Side-chain replacements in an antibody against LAMTOR5-like protein

The target was ragulator complex protein LAMTOR5-like from Comatulida, possibly one domain of it: MEGELDIQLDKTMNAPGVTGVICTDQQGLCLGVKGESLSQSAGLVTGLAQQAALLSSDGSKVPVVCLEYEKGNILIKSEKGVSMAVRKVKL

The starting antibody Fv, with heavy chain (HC) and light chain (LC) each numbered sequentially: VH: QVQLQESGPGLVKPSETLSVTCTVSGGSISSFSDDWGWIRQPPGKGLEWIGSIPAFETTLYNPSLKSRVTISVDTSKNQFSLKLSSVTAADTAVYYCARIGVVPLSENHPNLAYFFDHWGQGTLVTVSS VL: DIQMTQSPSTLSASVGDSVTITCRASQSISTALAWYQQKPGKAPKLLIYKASTLQSGVPSRFSGSGSGTEFTLTISSLQPDDFATYYCQQSSGNTYTFGQGTKLEIK

Folding the sequences together gives this model.
Amino acid sequence: MEGELDIQLDKTMNAPGVTGVICTDQQGLCLGVKGESLSQSAGLVTGLAQQAALLSSDGSKVPVVCLEYEKGNILIKSEKGVSMAVRKVKL
Amino acid sequence: QVQLQESGPGLVKPSETLSVTCTVSGGSISSFSDDWGWIRQPPGKGLEWIGSIPAFETTLYNPSLKSRVTISVDTSKNQFSLKLSSVTAADTAVYYCARIGVVPLSENHPNLAYFFDHWGQGTLVTVSS
Amino acid sequence: DIQMTQSPSTLSASVGDSVTITCRASQSISTALAWYQQKPGKAPKLLIYKASTLQSGVPSRFSGSGSGTEFTLTISSLQPDDFATYYCQQSSGNTYTFGQGTKLEIK
Repeated sequence: MEGELDIQLDKTMNAPGVTGVICTDQQGLCLGVKGESLSQSAGLVTGLAQQAALLSSDGSKVPVVCLEYEKGNILIKSEKGVSMAVRKVKL
Repeated sequence: QVQLQESGPGLVKPSETLSVTCTVSGGSISSFSDDWGWIRQPPGKGLEWIGSIPAFETTLYNPSLKSRVTISVDTSKNQFSLKLSSVTAADTAVYYCARIGVVPLSENHPNLAYFFDHWGQGTLVTVSS
Repeated sequence: DIQMTQSPSTLSASVGDSVTITCRASQSISTALAWYQQKPGKAPKLLIYKASTLQSGVPSRFSGSGSGTEFTLTISSLQPDDFATYYCQQSSGNTYTFGQGTKLEIK
């Protein structure tokens, strides 16, 4: 599990503009973090993902949450009880 | 079982924009575990990577094509699309979409190897007057 | 930009032969190399990734080796199904570059 998660975090950090990534479980526990620290936001990341999932009428699709701001964004995705949030800067 | 299928216009006039769409089934383009990409092959010639979409939509482009390429995602249709502007006859090719696999080169995972493990059947786009 | 050069460009062989195709990188790519098989009118098929790891479902007569700048694909005991074009691909440095291809023809 550690190896597969660590691969995904490294892959995500490798993308252009990405400055930080965090992965959380269903309870908001930080499973891993790289780059600019998002660890203090683990519970908020999980909560946003879970609330966004309740808005989906398609039970097979998990929505992506995008927090857009002037200098960049935060994207939050969930899959099988795991949430991942990515901080990006605009280039 | 991930499956990919390209759809495109067949014929495009010089100086216009070439557009191809990849439809994914058996997997999700919004999954954070998978990456997706475009490759092309001029008739009788080799393969050229065009660009890719990592899971969080920060695209990578082949530097030689970067000024002309846009890749976009439609998560509601589970599709991603390629646009190539200002085309010439040199852009005539079979256009493939593919899933990108990844493995670490070492235990420390700072270095990764990427490869195209599932391919669509390809669609020919001809650039002609 | 990392350039990949395959040799030979064309290779003639008979069923039952063993053949070797070489791929050379313009700079070190460690083991970030994959091999593909392509038949006319078909999409490429992944054979080997990370220089030597065989993709699931690929016959064990295919093997890969190498690290750094020089890599080989070996096909032992050629079968009729193996006559195709083969490509290497590197993934070091945020770009993906293919070799120009090696066509394996029946003698």

All structures and effects were computed rather than measured, with each effect obtained by comparing the scores of predicted interfaces.

1. The first variant combined HC Leu112Phe in CDR-H3 with LC Asn94Tyr in CDR-L3. Predicted affinity increased, and this became the parent sequence. HC Phe112 lay against target Asp10 and Lys11, as leucine had. LC Asn94 had hydrogen-bonded to target Asn14, whereas tyrosine bonded to that residue's backbone and also rested on target Pro16. Aromatic rings offer broad packing surfaces, which may have helped, but the gain could not be assigned to either replacement.

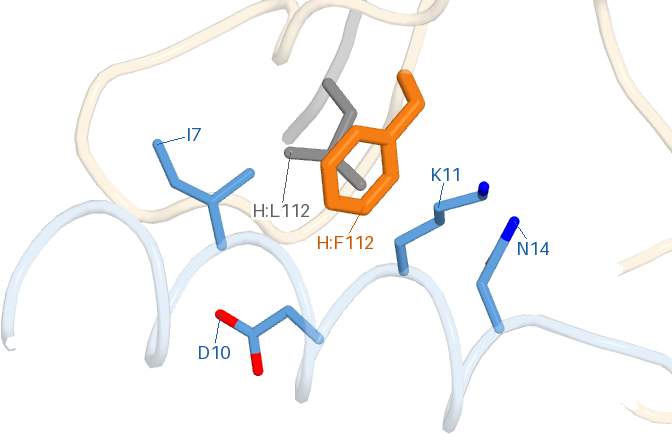
HC Leu112Phe beside target Ile7, Asp10, Lys11 and Asn14, with the old side chain gray, the new one orange and target residues blue. Throughout, dashed lines are the polar contacts of just the one model drawn; the text counts only contacts that most of the models share.

2. HC Phe32Tyr, in CDR-H1, was computed to be strongly unfavorable and was dropped. Phenylalanine had packed against Lys77, Glu79, Val82 and Met84 on the target's strands. With tyrosine, no reliable binding pose emerged. The added hydroxyl may have found neither room nor a hydrogen-bond partner in this partly nonpolar site.

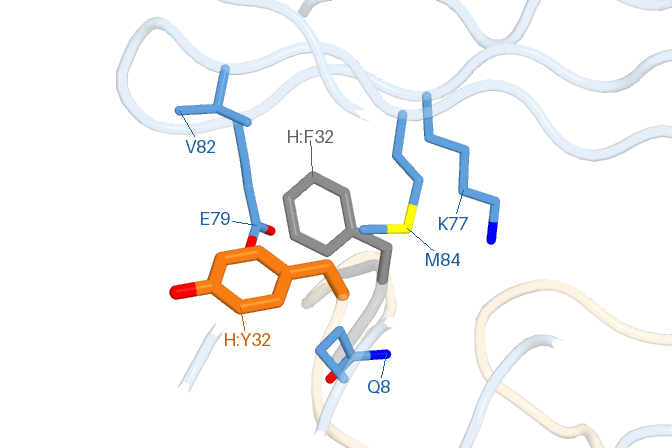
HC Phe32Tyr overlaid on the parent's pose, with target Gln8, Lys77, Glu79, Val82 and Met84.

3. Next door, HC Ser31Phe was inferior by the score, so serine stayed. Its hydrogen bond to target Glu79 gave way to a backbone bond and to ring contacts with target Lys77, Ser78, Glu79 and Met84. Meanwhile, HC Phe32 lost contact with target Lys77 and Gln8, and HC Ser33 lost its backbone bond to target Lys11. The new ring seemed to compete with its neighbor for the same surface.

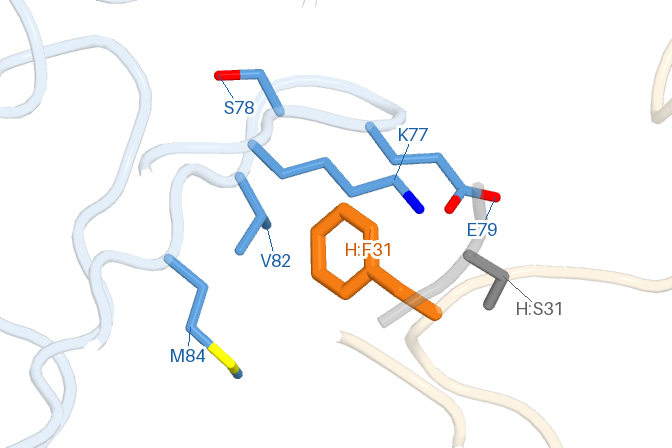
HC Ser31Phe with target Lys77, Ser78, Glu79, Val82 and Met84.

4. With HC Asp35Tyr, also in CDR-H1, predicted affinity decreased sharply, and the parent sequence was kept. Aspartate had formed a salt bridge with Lys11 on the target's helix, while the tyrosine variant could not be placed on the target with confidence. Lost charge pairing, added bulk or both could have been responsible.

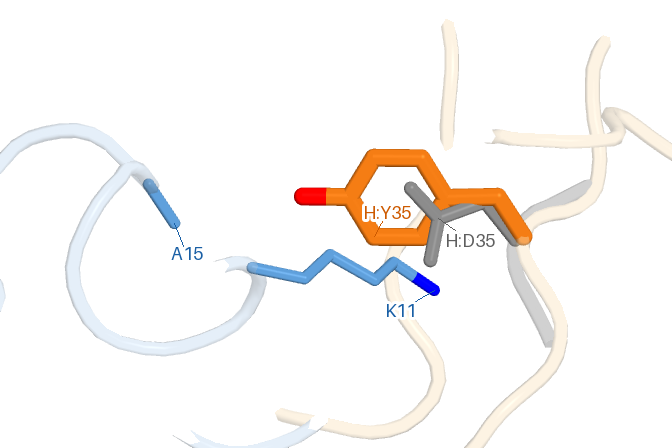
HC Asp35Tyr overlaid on the parent's pose, with target Lys11 and Ala15.

5. HC Val102Trp, in CDR-H3, was computed to be favorable and was carried into the parent sequence. Valine had packed only on target Lys11, whereas tryptophan covered both Gln8 and Lys11. Its wide indole ring can lie along the methylene groups of such long polar side chains. That coverage apparently outweighed the loss of the HC Ser33 bond to target Lys11 and of HC His109 contacts with target Asp6 and Ile7.

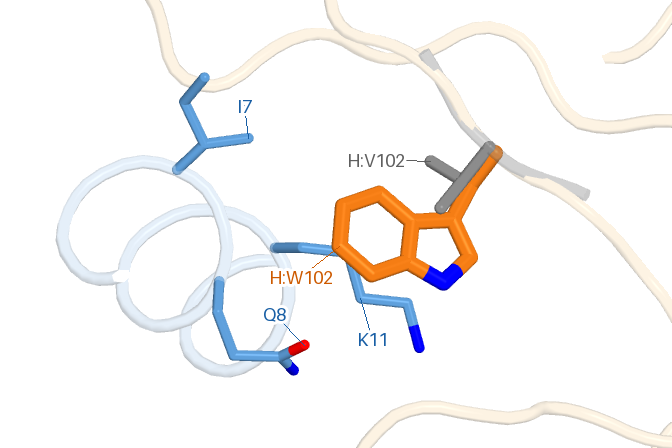
HC Val102Trp with target Ile7, Gln8 and Lys11.

6. HC Trp102Val and HC Phe112Leu together restored two starting residues. The variant was far inferior by the score and was discarded. Valine touched target Ile7 and Lys11 but not Gln8. Leucine kept target Asp10 and Lys11 but missed Ile7 and Asn14, which phenylalanine had reached in the parent. HC Phe56 also lost contact with target Thr12 and Lys88. The result supported the aromatic pair as a means of covering the helix, without showing each ring's share.

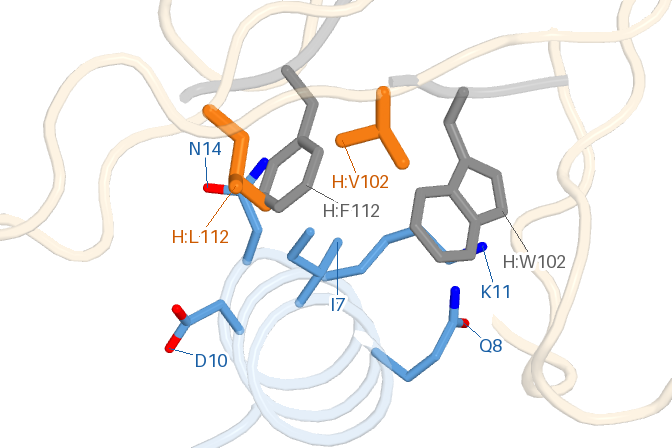
HC Phe112Leu and HC Trp102Val with target Ile7, Gln8, Asp10, Lys11 and Asn14.

7. HC Asn111Pro, in CDR-H3, left predicted affinity essentially unchanged and was not adopted. Neither residue made a consistent contact with the target. Proline restricts the backbone, and nearby HC His109 gained contacts with target Asp6, Ile7 and Asp10, but these brought no evident benefit.

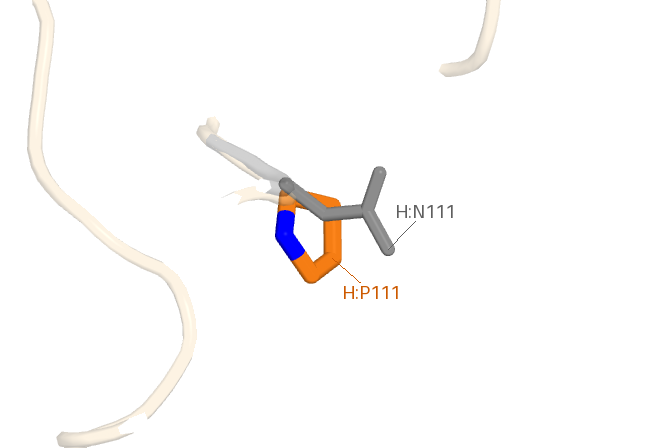
HC Asn111Pro, with no target residue near enough to be drawn.

8. At the adjacent position, HC Pro110Gln was computed to be neutral, and the parent sequence stood. Both side chains only grazed target Asn14. HC His109 again picked up contacts with the target's helix to no effect, suggesting that this stretch of the loop contributed little.

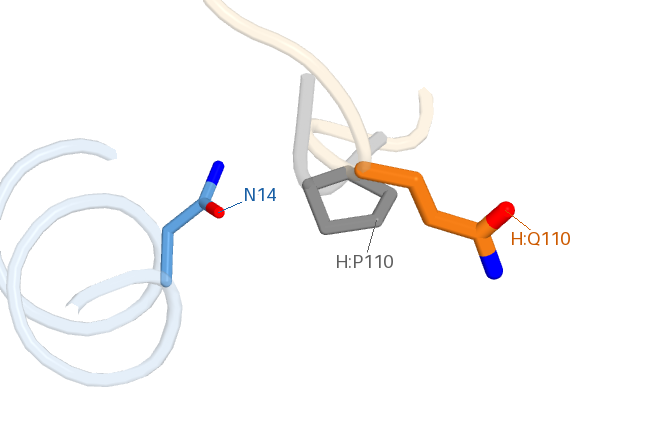
HC Pro110Gln with target Asn14.

9. Pairing HC Trp102Glu with LC Tyr94Ile caused a large decrease in predicted affinity, and neither was kept. Glutamate formed a salt bridge with target Lys11 but gave up the packing on Gln8. Isoleucine lost tyrosine's hold on target Asn14 and Pro16. The pose shifted, and HC Phe112 and HC Tyr114 also lost contact with target Asn14. A new charge pair evidently did not offset the removal of both rings, although their separate costs remained unknown.

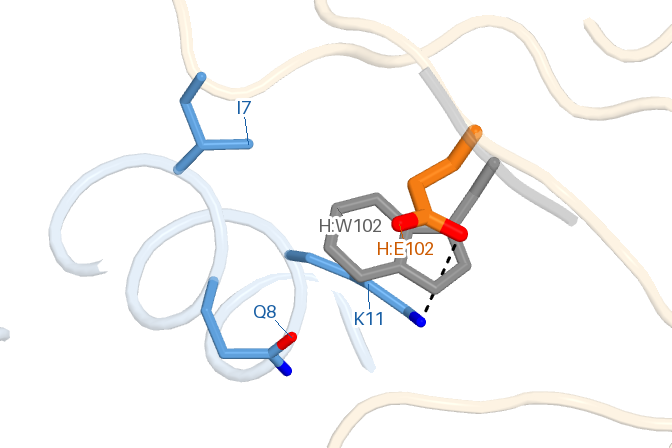
HC Trp102Glu with target Ile7, Gln8 and Lys11.

10. HC Phe112Tyr was computed to be unfavorable, so phenylalanine remained. Tyrosine hydrogen-bonded to the backbone of target Lys11 and still packed on Lys11 and Asn14, but no longer on Ile7 or Asp10. HC Tyr114 lost its bond to target Asn14, and HC Thr58 and HC Leu60 came away from target Pro16. Satisfying the hydroxyl may have repositioned the ring at the expense of the surrounding fit.

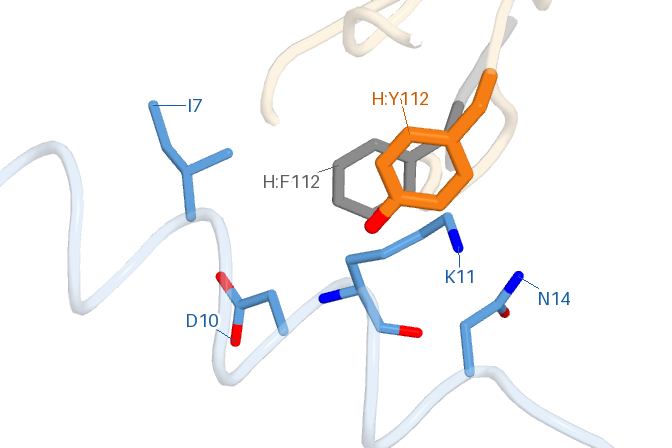
HC Phe112Tyr with target Ile7, Asp10, Lys11 and Asn14.

11. HC Pro54Asp, in CDR-H2, was superior by the score and joined the parent sequence. Proline had made no lasting contact, and aspartate only brushed target Lys11 and Ala15. Elsewhere, HC Phe32 gained packing on target Ser78 and HC Thr58 on target Ala15, while HC Ser31 lost its bond to target Glu79. Direct contacts did not explain the gain well. A freer backbone or a negative charge near the lysine may have contributed.

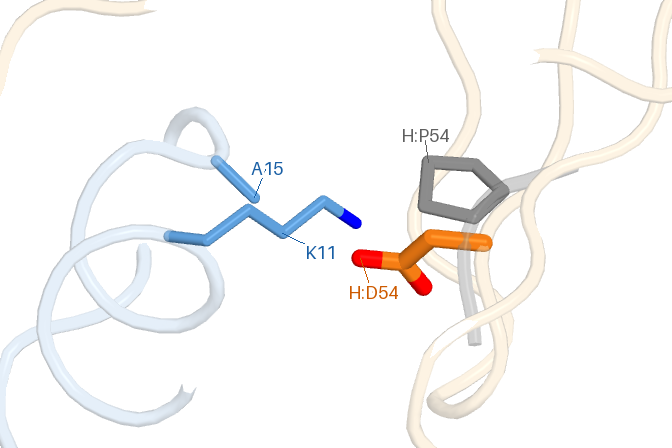
HC Pro54Asp with target Lys11 and Ala15.

12. Predicted affinity held about level with HC Ser30Glu, in CDR-H1, and the replacement was set aside. Both residues bonded to target Lys77 through their backbone, an interaction that needs no particular side chain. The carboxylate formed no salt bridge, and framework residue HC Ser76 lost its backbone bond to target Lys61 without an apparent penalty.

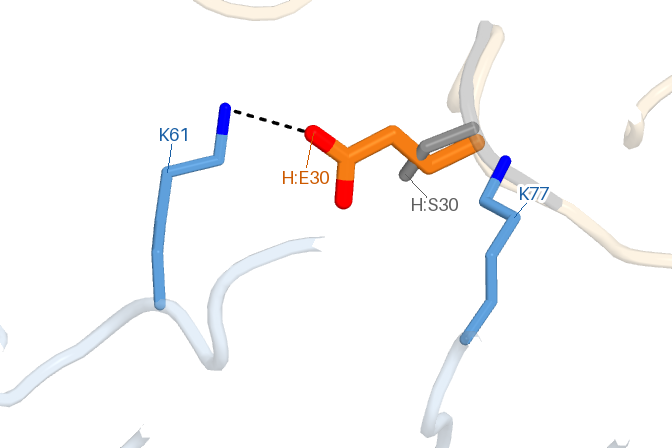
HC Ser30Glu with target Lys61 and Lys77.

13. The combination of HC Phe32Thr and HC Phe112Tyr was inferior by the score and was not retained. Threonine hydrogen-bonded to target Gln8, but of phenylalanine's packing on target Lys77, Ser78, Glu79, Val82 and Met84, only the Met84 contact survived. HC Tyr112 again bonded to the target Lys11 backbone and left Asp10. Because that tyrosine had already been unfavorable alone, the decline could not be pinned on threonine.

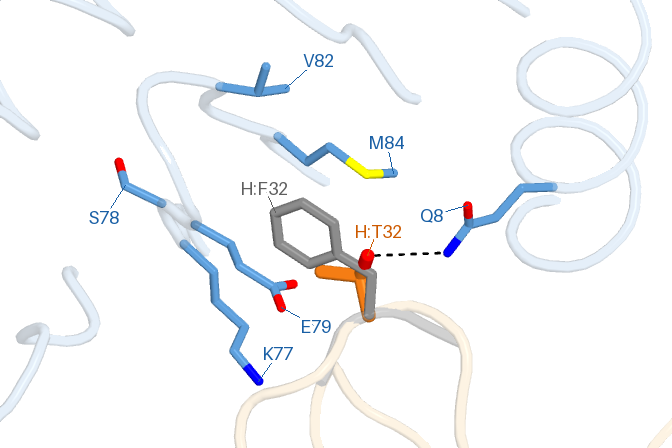
HC Phe32Thr with target Gln8, Lys77, Ser78, Glu79, Val82 and Met84.

14. HC Ser31Asn with HC Phe32Asp was computed to be highly unfavorable, leaving the parent sequence in place. The antibody shifted on the target. Asparagine made a backbone-to-backbone bond with target Val64, where serine had lightly touched Glu79. Aspartate lay outside phenylalanine's site, barely reaching target Lys61 and Val64, and HC Thr58 and HC Leu60 lost target Pro16. A carboxylate would be poorly suited to a site lined by valine, methionine and glutamate, though its effect was not isolated.

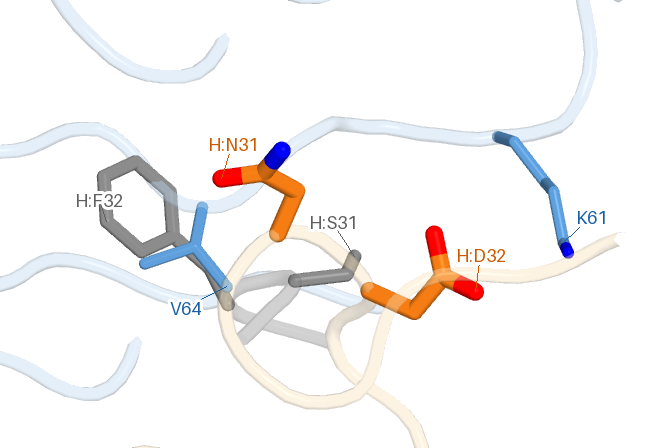
HC Phe32Asp and HC Ser31Asn with target Lys61 and Val64, showing the parent antibody overlaid on the variant's pose.

15. The score did not clearly distinguish HC Ser106Gly, in CDR-H3, from the parent sequence, which was retained. Neither serine nor glycine engaged the target steadily. HC Tyr114 gained packing on target Lys11, but neither this nor glycine's greater flexibility made a noticeable difference.

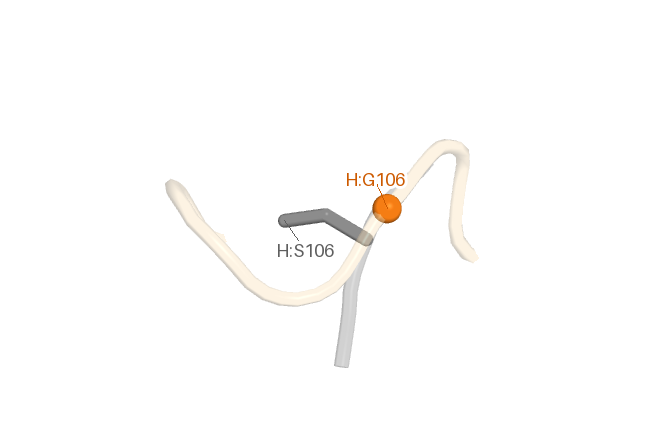
HC Ser106Gly, with no target residue within drawing range.

16. HC Thr58Ser, in CDR-H2, was computed to be roughly neutral and was not taken forward. Threonine had packed on target Ala15 and Pro16 and hydrogen-bonded to target Lys88. Serine, one methyl group smaller, only skimmed target Ala15, Val18 and Lys88. The lack of a penalty suggested that threonine's contacts were dispensable.

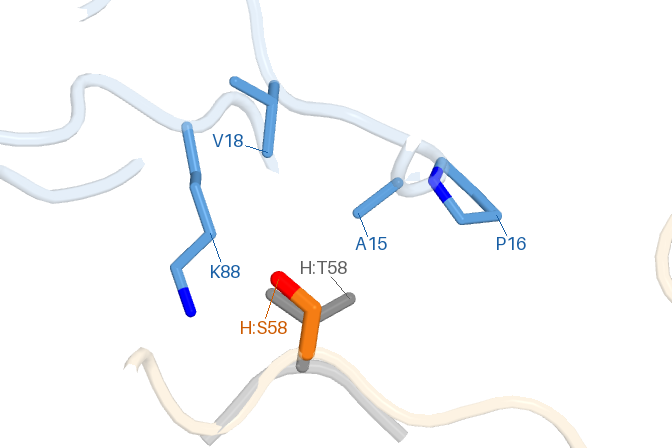
HC Thr58Ser with target Ala15, Pro16, Val18 and Lys88.

17. With HC Ser30Tyr, predicted affinity stayed much the same, so serine was kept. Tyrosine preserved the backbone bond to target Lys77, added bonds to the backbones of target Val62 and Ser78, and packed on target Val64, Lys77 and Ser78. HC Ser76 lost its bond to target Lys61. The many new contacts did not account for the flat result, but as with glutamate, the side chain here seemed to matter little.

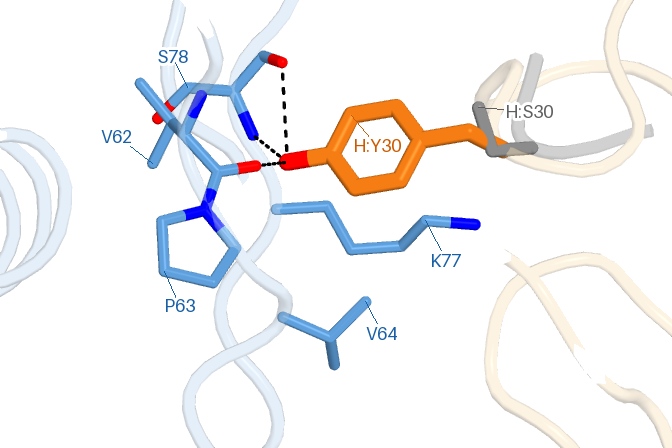
HC Ser30Tyr with target Val62, Pro63, Val64, Lys77 and Ser78.

18. Predicted affinity decreased with HC Thr58Phe, and the parent sequence was unchanged. The ring left target Ala15 and Pro16 for Leu75, Val86 and Lys88. Nearby HC Phe56 lost its packing on target Thr12 and its backbone bond to target Lys88. Since serine had given up threonine's contacts at little cost, crowding of HC Phe56 was the likelier cause.

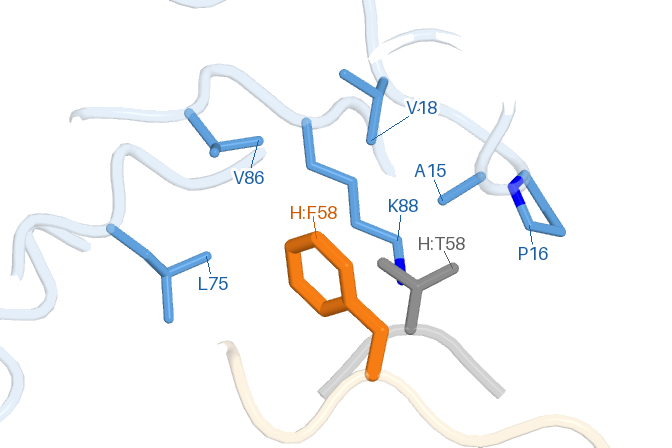
HC Thr58Phe with target Ala15, Pro16, Val18, Leu75, Val86 and Lys88.

The best design overall was variant 11, carrying HC Pro54Asp, HC Val102Trp, HC Leu112Phe and LC Asn94Tyr. It was far superior to the starting antibody by the score, and its interface was predicted with confidence.

Final sequence: VH: QVQLQESGPGLVKPSETLSVTCTVSGGSISSFSDDWGWIRQPPGKGLEWIGSIDAFETTLYNPSLKSRVTISVDTSKNQFSLKLSSVTAADTAVYYCARIGWVPLSENHPNFAYFFDHWGQGTLVTVSS VL: DIQMTQSPSTLSASVGDSVTITCRASQSISTALAWYQQKPGKAPKLLIYKASTLQSGVPSRFSGSGSGTEFTLTISSLQPDDFATYYCQQSSGYTYTFGQGTKLEIK

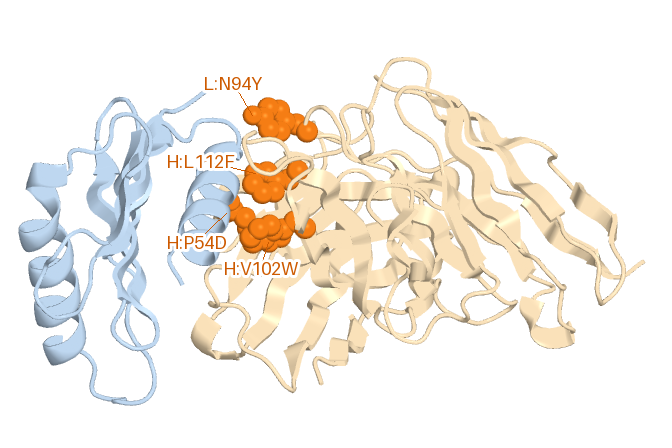
The final complex, with the target pale blue, the antibody pale orange and side chains that differ from the start as orange spheres.

On the target's helix, the predictions favored broad aromatic coverage: HC Trp102 over target Ile7, Gln8 and Lys11, and HC Phe112 over target Asp10, Lys11 and Asn14. They also favored keeping HC Asp35 paired with target Lys11 and placing aspartate nearby at HC position 54. LC Tyr94 spanned target Asn14 and Pro16, though it was only ever changed alongside another replacement.

On the target's strands, the predictions favored HC Phe32 against target Lys77, Ser78, Glu79, Val82 and Met84. HC Phe56, never itself replaced, packed on target Thr12, Lys77, Met84 and Val86. Small residues at HC positions 31 and 58 appeared to leave these two rings the room they needed, while HC positions 30, 106, 110 and 111 tolerated the replacements tried.

The changes to avoid, by these predictions, were tyrosine at HC positions 32, 35 or 112, a competing ring at HC positions 31 or 58, and trading established aromatic packing for new polar bonds.